# Nanobody substitutions against conjugal transfer protein TrbM

Target, conjugal transfer protein TrbM: MKNTVITAVLLCAFAAGTAHAEEKADPNDPCVMVLCLAGKLDGSSPVECDPMYKSFMSIRKKNKHGFLPNHTADARKKKLNECPAADAGTVNKIISSFGRLKSF

Starting nanobody (numbered sequentially, not by an antibody scheme): QVQLQESGGGLVQAGGSLRLSCAASGSVRDMPVAGWYRQAPGKQRELLASIFGVGVTIYADSVKDRFTISRDNAKNTVYLQINSLKPEDTAVYYCNSLQIDSGGNVRVYWGQGTQVTVSS

A model of the two together, with the target as the first chain:
């Protein structure tokens, strides 16, 4: 006498669940950062990108004497290069234009 | 809730062309930030093109001579025209968009992808 009901749920890894869903944008995601900053190169600054602009600008290097523009640009470039999808030419343009800034 | 659906992929001979579509449904219609990507088996997803606002477009250097991104706001659709196709362009093509939800949070929406296969 067994009342065991085994519901074998087909948890399809296939269930198309792989990475095709909605997610909260992570402002620290280097790929979303590159996407947003690329638009800013040509004067497009949609409000959807404001968190990514702030996150990029929050990457700063300084010492006891103040802000270090060149070290900041290097740190920002390293961050953007963490995105494997990022085009190297686009990253270089972003850093040339924005890498040494204290603010937008 | 926004949903994205890619279409227009298929099998095509080298030298051919396809027009991929990324259709958005839901409350946000303009797709203020949208990108097209591709991923070949065993490779990382790569950003190909993006479109912003009223038409600012950005391309990866590797595709800017062959690919064109565009939009039709009346249809809530972003297109990627892919020309002079090579076997190396064989991949799943994805679109994404950034949208602000009703709570003021920025969200990333991805489509499920459309397969492009280029035969030699």
């Amino acid at each position: 006498m067994k009342n065991t009901v085994i519901t074998a749920v087909l948890l399809c890894a296939f269930a198309a669940g792989t990475a095709h869903a909605e997610e909260k944008a992570d402002p620290n995601d280097p790929c979303v950062m590159v996407l947003c900053l690329a638009g800013k190169l040509d004067g497009s600054s949609p409000v959807e990108c404001d968190p990514m602009y702030k996150s990029f600008m929050s990457i700063r290097k300084k010492n006891k004497h103040g802000f270090l523009p060149n070290h900041t640009a290097d740190a920002r470039k390293k961050k953007l290069n963490e995105c494997p999808a990022a085009d190297a030419g686009t990253v270089n343009k972003i850093i040339s234009s924005f890498g040494r800034l204290k603010s937008f | 809730q926004v949903q994205l659906q890619e279409s227009g992929g298929g099998l095509v001979q080298a030298g051919g062309s396809l027009r991929l579509s990324c259709a958005a449904s839901g409350s946000v219609r303009d797709m203020p930030v949208a990108g097209w990507y591709r991923q070949a088996p065993g490779k990382q997803r790569e950003l190909l093109a993006s479109i912003f606002g009223v038409g600012v477009t950005i391309y990866a250097d590797s595709v800017k001579d062959r690919f064109t991104i565009s939009r039709d706001n009346a249809k809530n659709t972003v297109y990627l025209q892919i020309n002079s196709l090579k076997p190396e362009d064989t991949a799943v093509y994805y679109c994404n968009s950034l949208q602000i939800d009703s709570g003021g949070n920025v969200r990333v929406y991805w489509g499920q992808g459309t397969q492009v296969t280029v035969s030699s």

All structures and effects described here come from computational prediction, not from measurement.

## 1. R107V + V108A

R107V + V108A is predicted to leave the binder holding the target less tightly. In the binder's CDR3, R107 forms a salt bridge with target E22 and lies against E23 and K24, whereas valine only touches E22. A108 keeps the backbone hydrogen bond to target E23 but no longer reaches A25, and the binder shifts. The starting design remains the current lead.

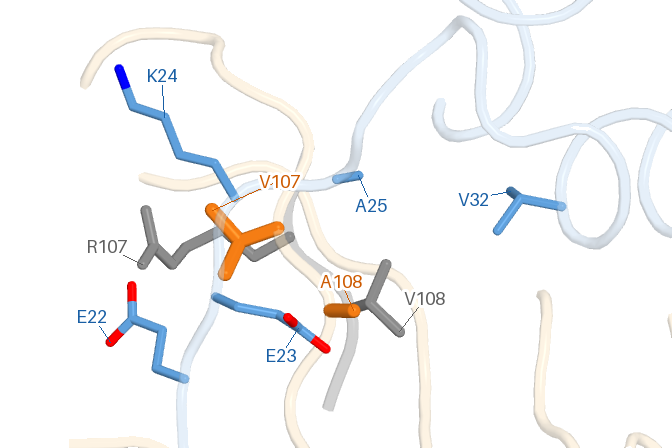
R107V and V108A near target E22, E23, K24 and A25, with old side chains gray, new ones orange and target residues blue. Throughout, dashed lines are the polar contacts of just the one model drawn; the description keeps to bonds found in a majority of the models.

## 2. L98R + Q99I + Y109F

The predicted affinity of the L98R + Q99I + Y109F mutant falls sharply. In the current lead's CDR3, L98 rests on target V32, Q99 grazes E48 and Y109 meets E22. The mutant cannot be placed reliably on the target. Putting a charge against hydrophobic V32 is one plausible cause.

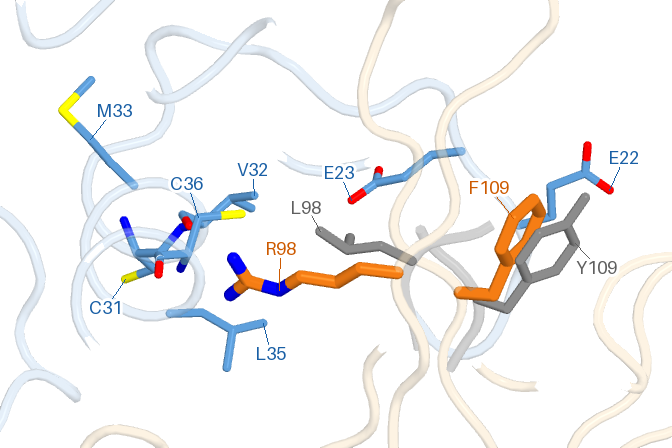
L98R and Y109F laid onto the earlier pose, near target E22, V32 and L35.

## 3. L98R + R107K

L98R + R107K is predicted to weaken binding greatly, again with no dependable bound structure. Lysine retains the positive charge that faces target E22, so suspicion falls on L98R, shared with the previous mutant, although it is not tested alone.

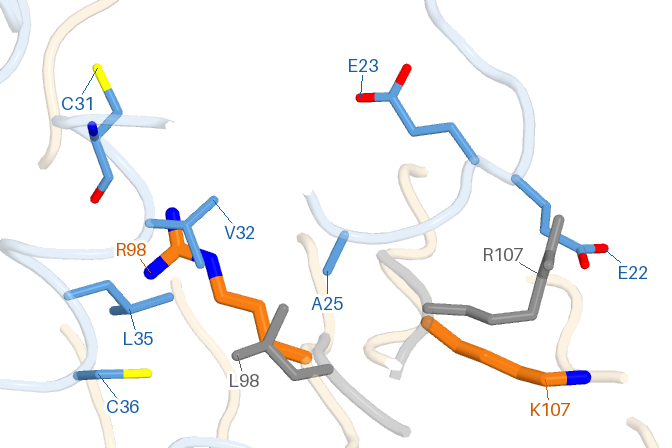
L98R and R107K laid onto the earlier pose, near target E22, E23 and V32.

## 4. V28N + R107V + V108A

With V28N + R107V + V108A, the binder is expected to bind much less strongly. As in mutant 1, CDR3 loses the salt bridge to target E22 and a contact with A25, and the binder moves. The added V28N in CDR1 appears to deepen the loss, which its contacts do not explain: neither residue there steadily touches the target.

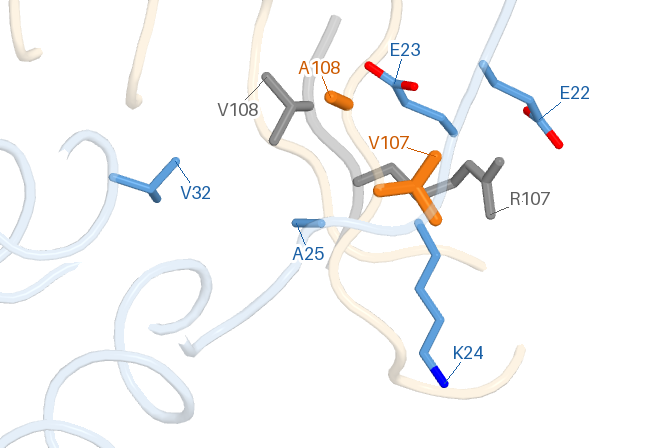
R107V and V108A beside target E22, E23, K24 and A25.

## 5. F52T + I58V + Y109P

F52T + I58V + Y109P severely hinders modelled binding. In CDR2, F52 spans target L35, G39, S44 and P46, while threonine reaches only G39. Binder position 58 trades target A38 for T90. P109 leaves target E22, and the salt bridge from binder R107 disappears too, perhaps because proline distorts the CDR3 strand.

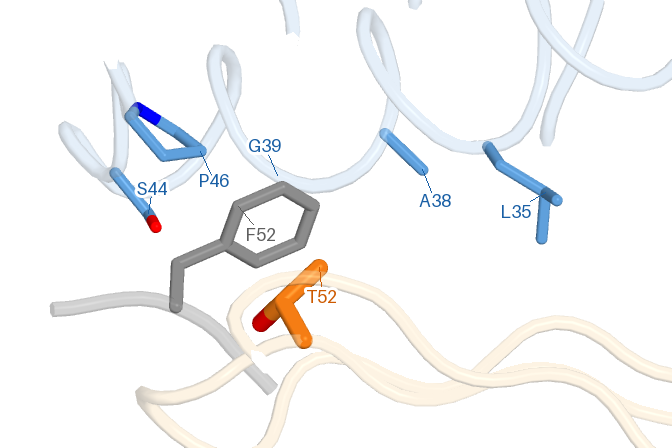
F52T among target L35, G39, S44 and P46.

## 6. P32K + V106M + R107E

P32K + V106M + R107E is predicted to leave the binder far more loosely bound. In the current lead, P32 in CDR1 touches target E48, and V106 in CDR3 fits among target A25, E48 and P51. No trustworthy pose emerges for the mutant. Reversing the charge at binder position 107 may turn attraction to target E22 into repulsion.

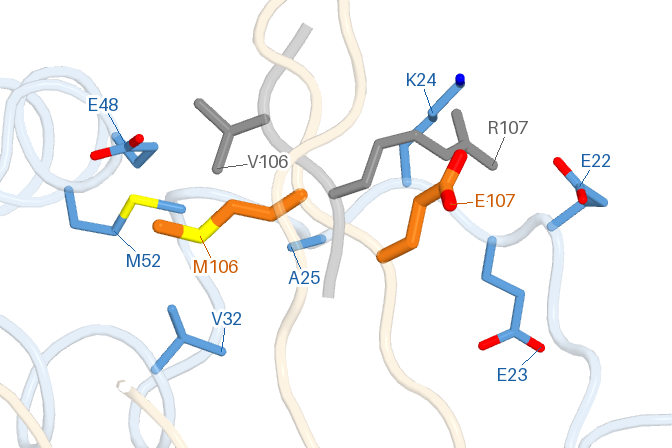
V106M and R107E near target E22, A25, E48 and M52.

## 7. S50I + I58V + Y109N

Computed affinity drops steeply for S50I + I58V + Y109N. Beforehand, binder S50 in CDR2 brushes target L35, I58 sits on A38 and Y109 lies against E22. Shrinking the latter two side chains could cost packing, but the mutant's placement is too uncertain to tell.

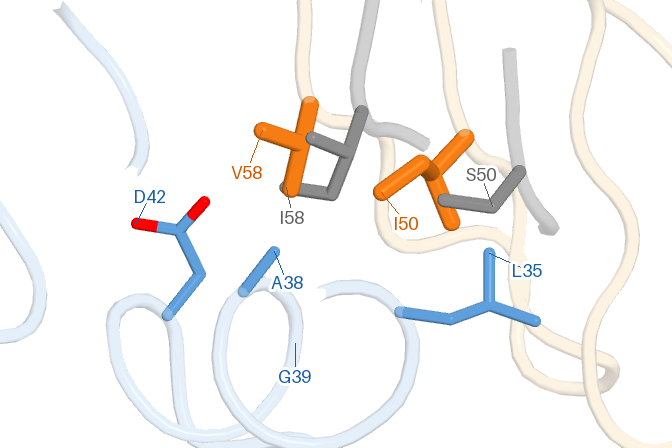
S50I and I58V near target L35, A38, G39 and D42.

## 8. V33F + F52Y + Y59F

V33F + F52Y + Y59F is predicted to weaken binding substantially. Binder V33 in CDR1 and F52 both lean on target L35 and P46, while Y59 only skims T90. Enlarging two residues over the same patch may crowd it, though there is no reliable complex to confirm this.

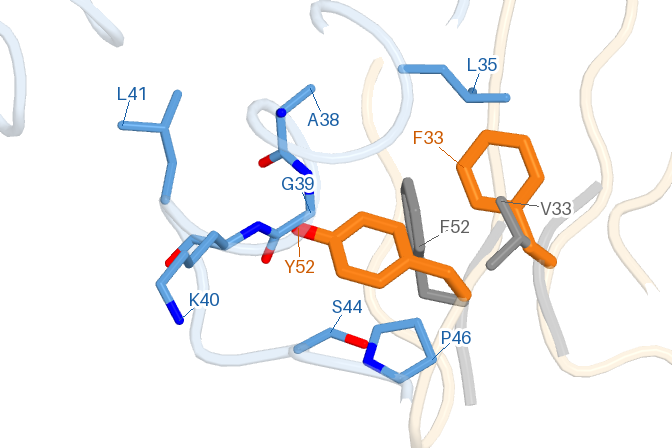
V33F and F52Y laid onto the earlier pose, near target L35, G39, S44 and P46.

## 9. I58M + V108Y

Given I58M + V108Y, the binder is expected to bind about as strongly as before. M58 leaves target A38 for C31, V34, L35 and A85, and Y108 adds packing against target E23. The binder shifts, however, and its V33 loses target L35 and P46. Gains and losses may cancel, and neither substitution is kept.

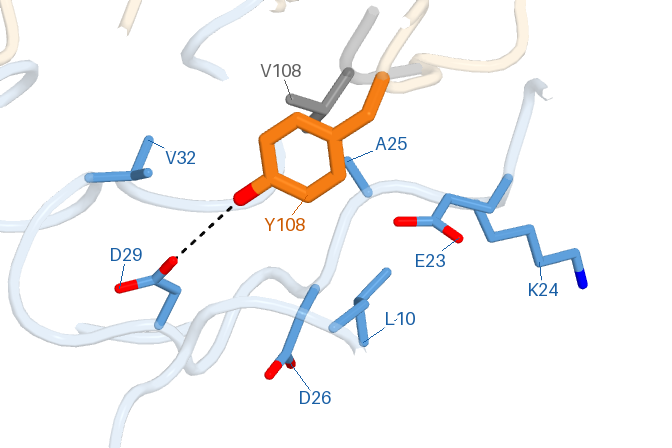
V108Y near target E23, K24, A25 and D29.

## 10. N105D + V106L + V108Y

N105D + V106L + V108Y is roughly neutral for predicted binding. In CDR3, D105 lets go of target K24, L106 extends to M52 and Y108 lies against E23. The backbone hydrogen bonds to target E23 and A25 survive a shift in pose, suggesting that this pairing tolerates larger side chains. The current lead is unchanged.

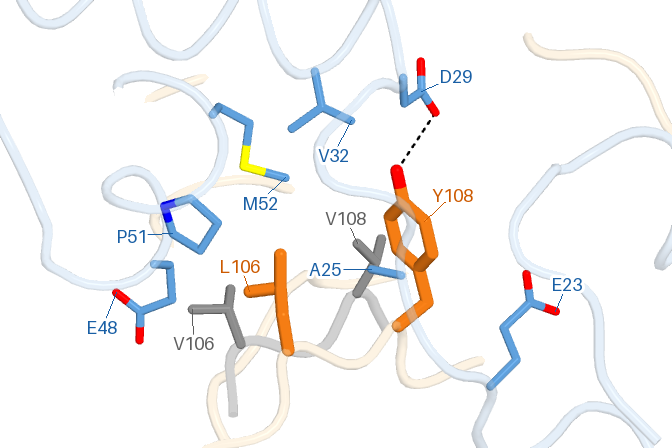
V106L and V108Y near target E23, A25, P51 and M52.

## 11. V56T + Q99K

V56T + Q99K is predicted to leave the binder gripping the target more tightly. In CDR2, threonine is about the size of valine and stays against target D42, but its hydroxyl allows a hydrogen bond to S44. K99 only grazes target E48, though its charge may suit that acidic neighbour. E48 also gains packing from binder L98 and a backbone hydrogen bond with binder I100. Either substitution could be responsible, and both enter the current lead.

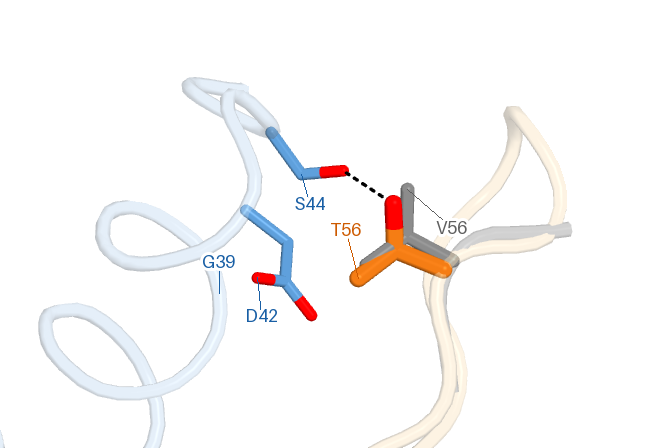
V56T beside target G39, D42 and S44.

## 12. P32W + N105W

The P32W + N105W mutant's computed affinity decreases greatly. Binder P32 ordinarily sits against target E48, and N105 lies by K24 in the starting design. Two bulky indole rings may not fit these loops, but no credible pose is available to show a clash.

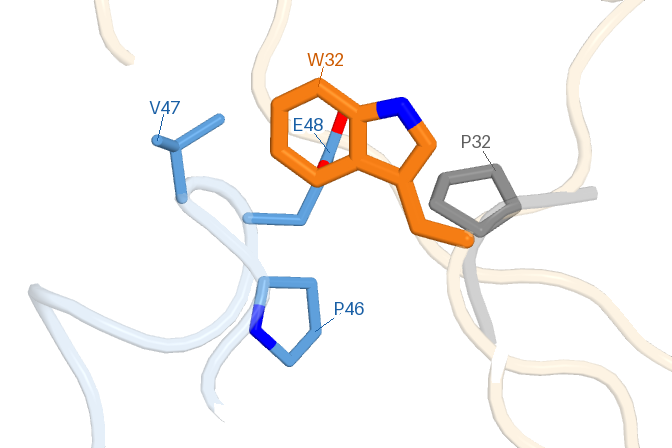
P32W laid onto the earlier pose, near target P46, V47 and E48.

## 13. P32Y + L98M + K99H

P32Y + L98M + K99H is predicted to weaken binding severely, and the binder's position becomes uncertain. In the current lead, L98 nestles against target V32, L35 and E48. The mutant reshapes that side chain, replaces the proline touching E48 and largely removes a nearby positive charge, any of which could matter.

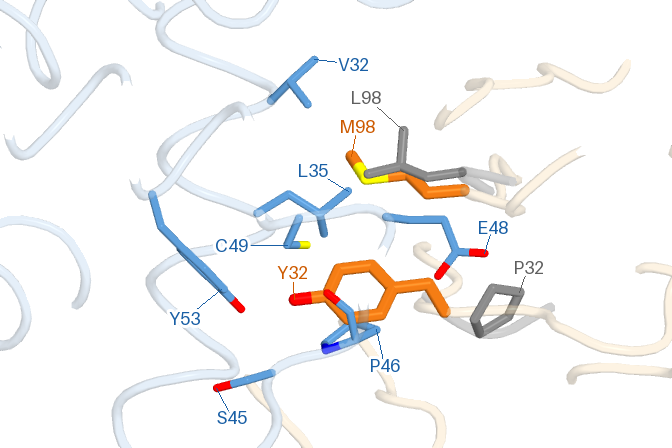
P32Y and L98M laid onto the earlier pose, near target V32, L35, P46 and E48.

## 14. P32R + R107E

With P32R + R107E, the binder is expected to bind far less strongly. R32 gains a salt bridge to target E48, but E107 replaces the bridge to target E22 with two neighbouring negative charges. Binder I100 also loses its backbone hydrogen bond with E48. The new ion pair apparently cannot make up for these costs.

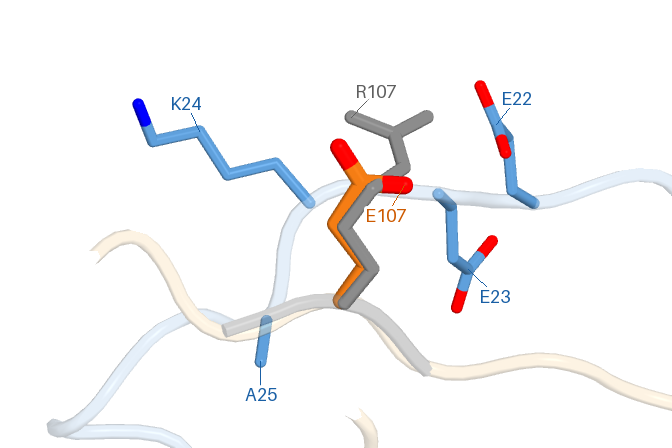
R107E beside target E22, E23, K24 and A25.

## 15. T56S + L98I + Y109W

T56S + L98I + Y109W strongly hinders predicted binding. S56 hydrogen-bonds to target D42 in place of S44, and W109 adds contact with target A21. I98, however, keeps target L35 while losing V32 and E48, and binder I100 and V106 lose interactions with E48 as well. Even conservative substitutions may thus loosen CDR3's fit.

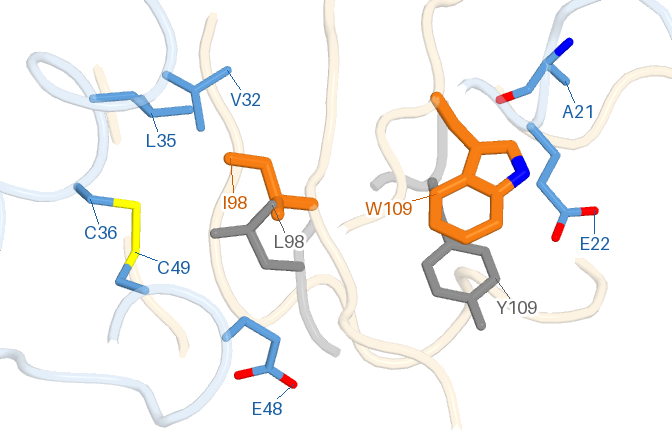
L98I and Y109W near target A21, E22, V32, L35 and E48.

## 16. F52V + I100L + V108A

F52V + I100L + V108A is predicted to leave the binder more tightly bound. V52 gives up target G39 and S44 and sits on nonpolar L35 and P46. L100 adds target V47 while holding E48, and A108 loses A25 but keeps its backbone bond to E23. The binder resettles, bringing its framework L47 onto target C31, so a better hydrophobic fit is a possible explanation. All three substitutions pass into the current lead, including V108A, which also appears in the weaker mutants 1 and 4.

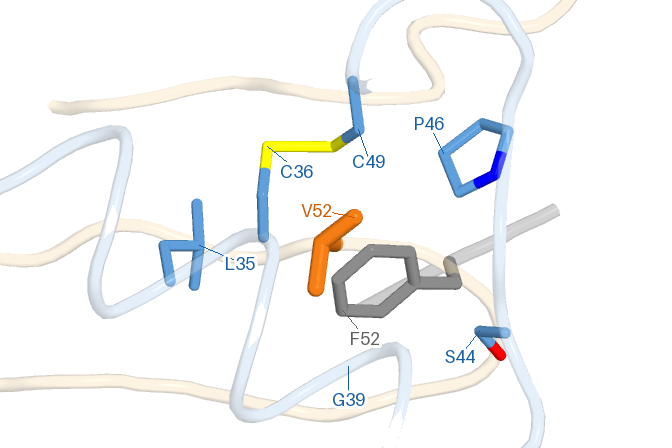
F52V among target L35, G39, S44 and P46.

## 17. P32L + V106I + R107N

Predicted affinity is roughly maintained in the P32L + V106I + R107N mutant. L32 keeps target P46 but loses E48, I106 adds target P27, and N107 makes only glancing contact. The current lead's R107 no longer forms a salt bridge with target E22, which may be why a neutral residue is tolerated. None of these substitutions is retained.

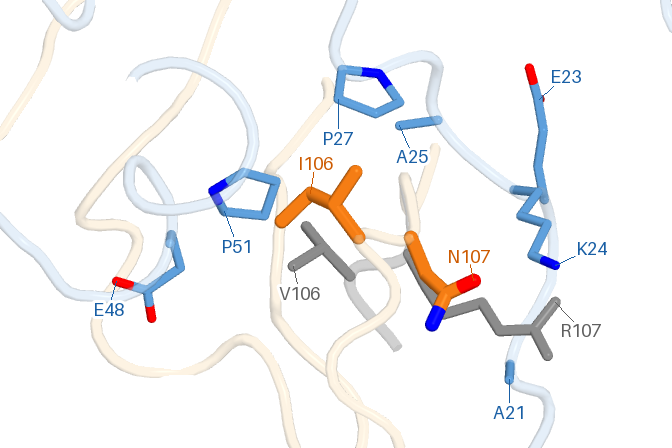
V106I and R107N near target E23, A25, P27 and P51, with the old binder laid onto the new pose.

## 18. S50W + A108H

S50W + A108H is predicted to weaken binding. W50 reaches target V32 as well as L35, and H108 regains target A25, while binder L100 slips off V47. The contacts do not clearly explain the decline, although the added bulk could disturb the fit. The current lead stays.

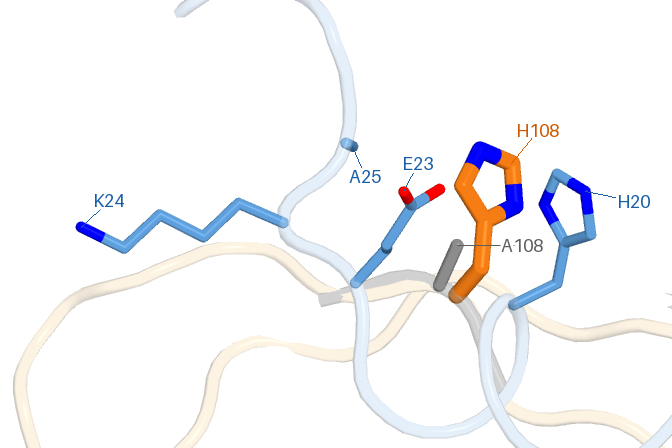
A108H near target H20, E23, K24 and A25.

## 19. R29S + G55S + Y59R

With R29S + G55S + Y59R, the binder is expected to bind more strongly. Its positions 29 in CDR1 and 55 in CDR2 have no lasting target contact before or after, and R59, like the tyrosine, merely brushes target A85. Neighbouring binder I58 gains target C31 and A85, while S50 leaves L35. The effect may be indirect and cannot be assigned to one substitution. All three are kept.

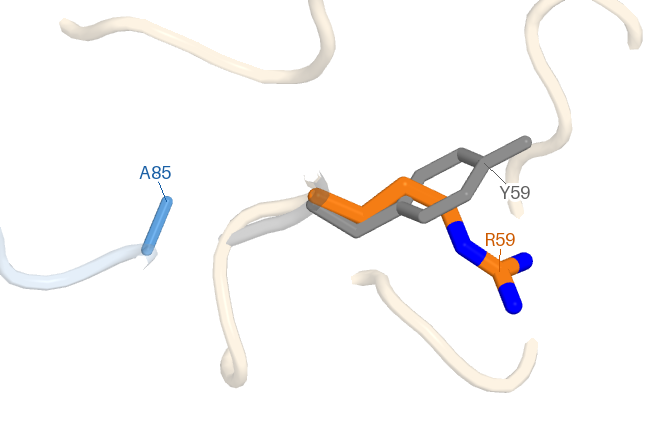
Y59R near target A85, with the old binder laid onto the new pose.

## The best design and what TrbM favors

Mutant 19 is the best overall, with far stronger predicted binding than the start and a confidently modelled interface. It carries R29S + F52V + G55S + V56T + Y59R + Q99K + I100L + V108A.

Final sequence: QVQLQESGGGLVQAGGSLRLSCAASGSVSDMPVAGWYRQAPGKQRELLASIVGVSTTIRADSVKDRFTISRDNAKNTVYLQINSLKPEDTAVYYCNSLKLDSGGNVRAYWGQGTQVTVSS

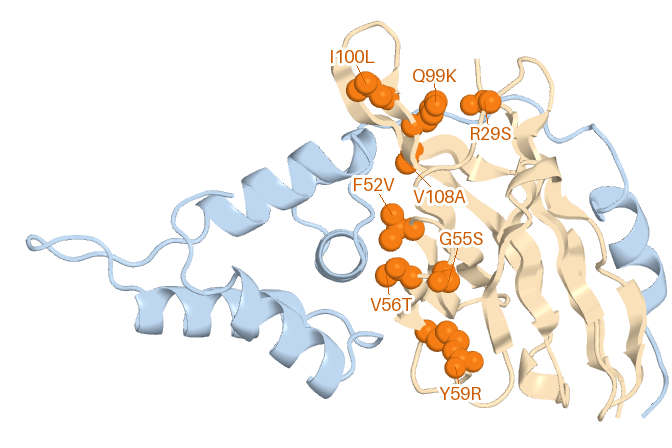
The final complex, with the target pale blue, the binder pale orange and side chains that differ from the start as orange spheres.

The predictions favor modest nonpolar side chains over the target's hydrophobic surface. Binder L47, V52 and I58 together cover target C31, L35, P46 and A85, while binder P32 and L100 meet the target stretch from P46 to E48. A small hydroxyl-bearing residue, threonine, suits binder position 56 near target D42 and S44. In CDR3, the backbones of positions 106 and 108 pair with target A25 and E23, with an aliphatic side chain at 106 and alanine sufficient at 108. Beside them, binder Y109 rests on target E22 and W110 hydrogen-bonds to E23.

The predictions also favor keeping binder L98 and Y109, since every mutant that alters either fares far worse. They argue against glutamate at binder position 107 next to target E22, aromatic residues at binder 32 or 33, and large side chains at binder 50. Each of these cautions is inferred from mutants carrying several substitutions at once.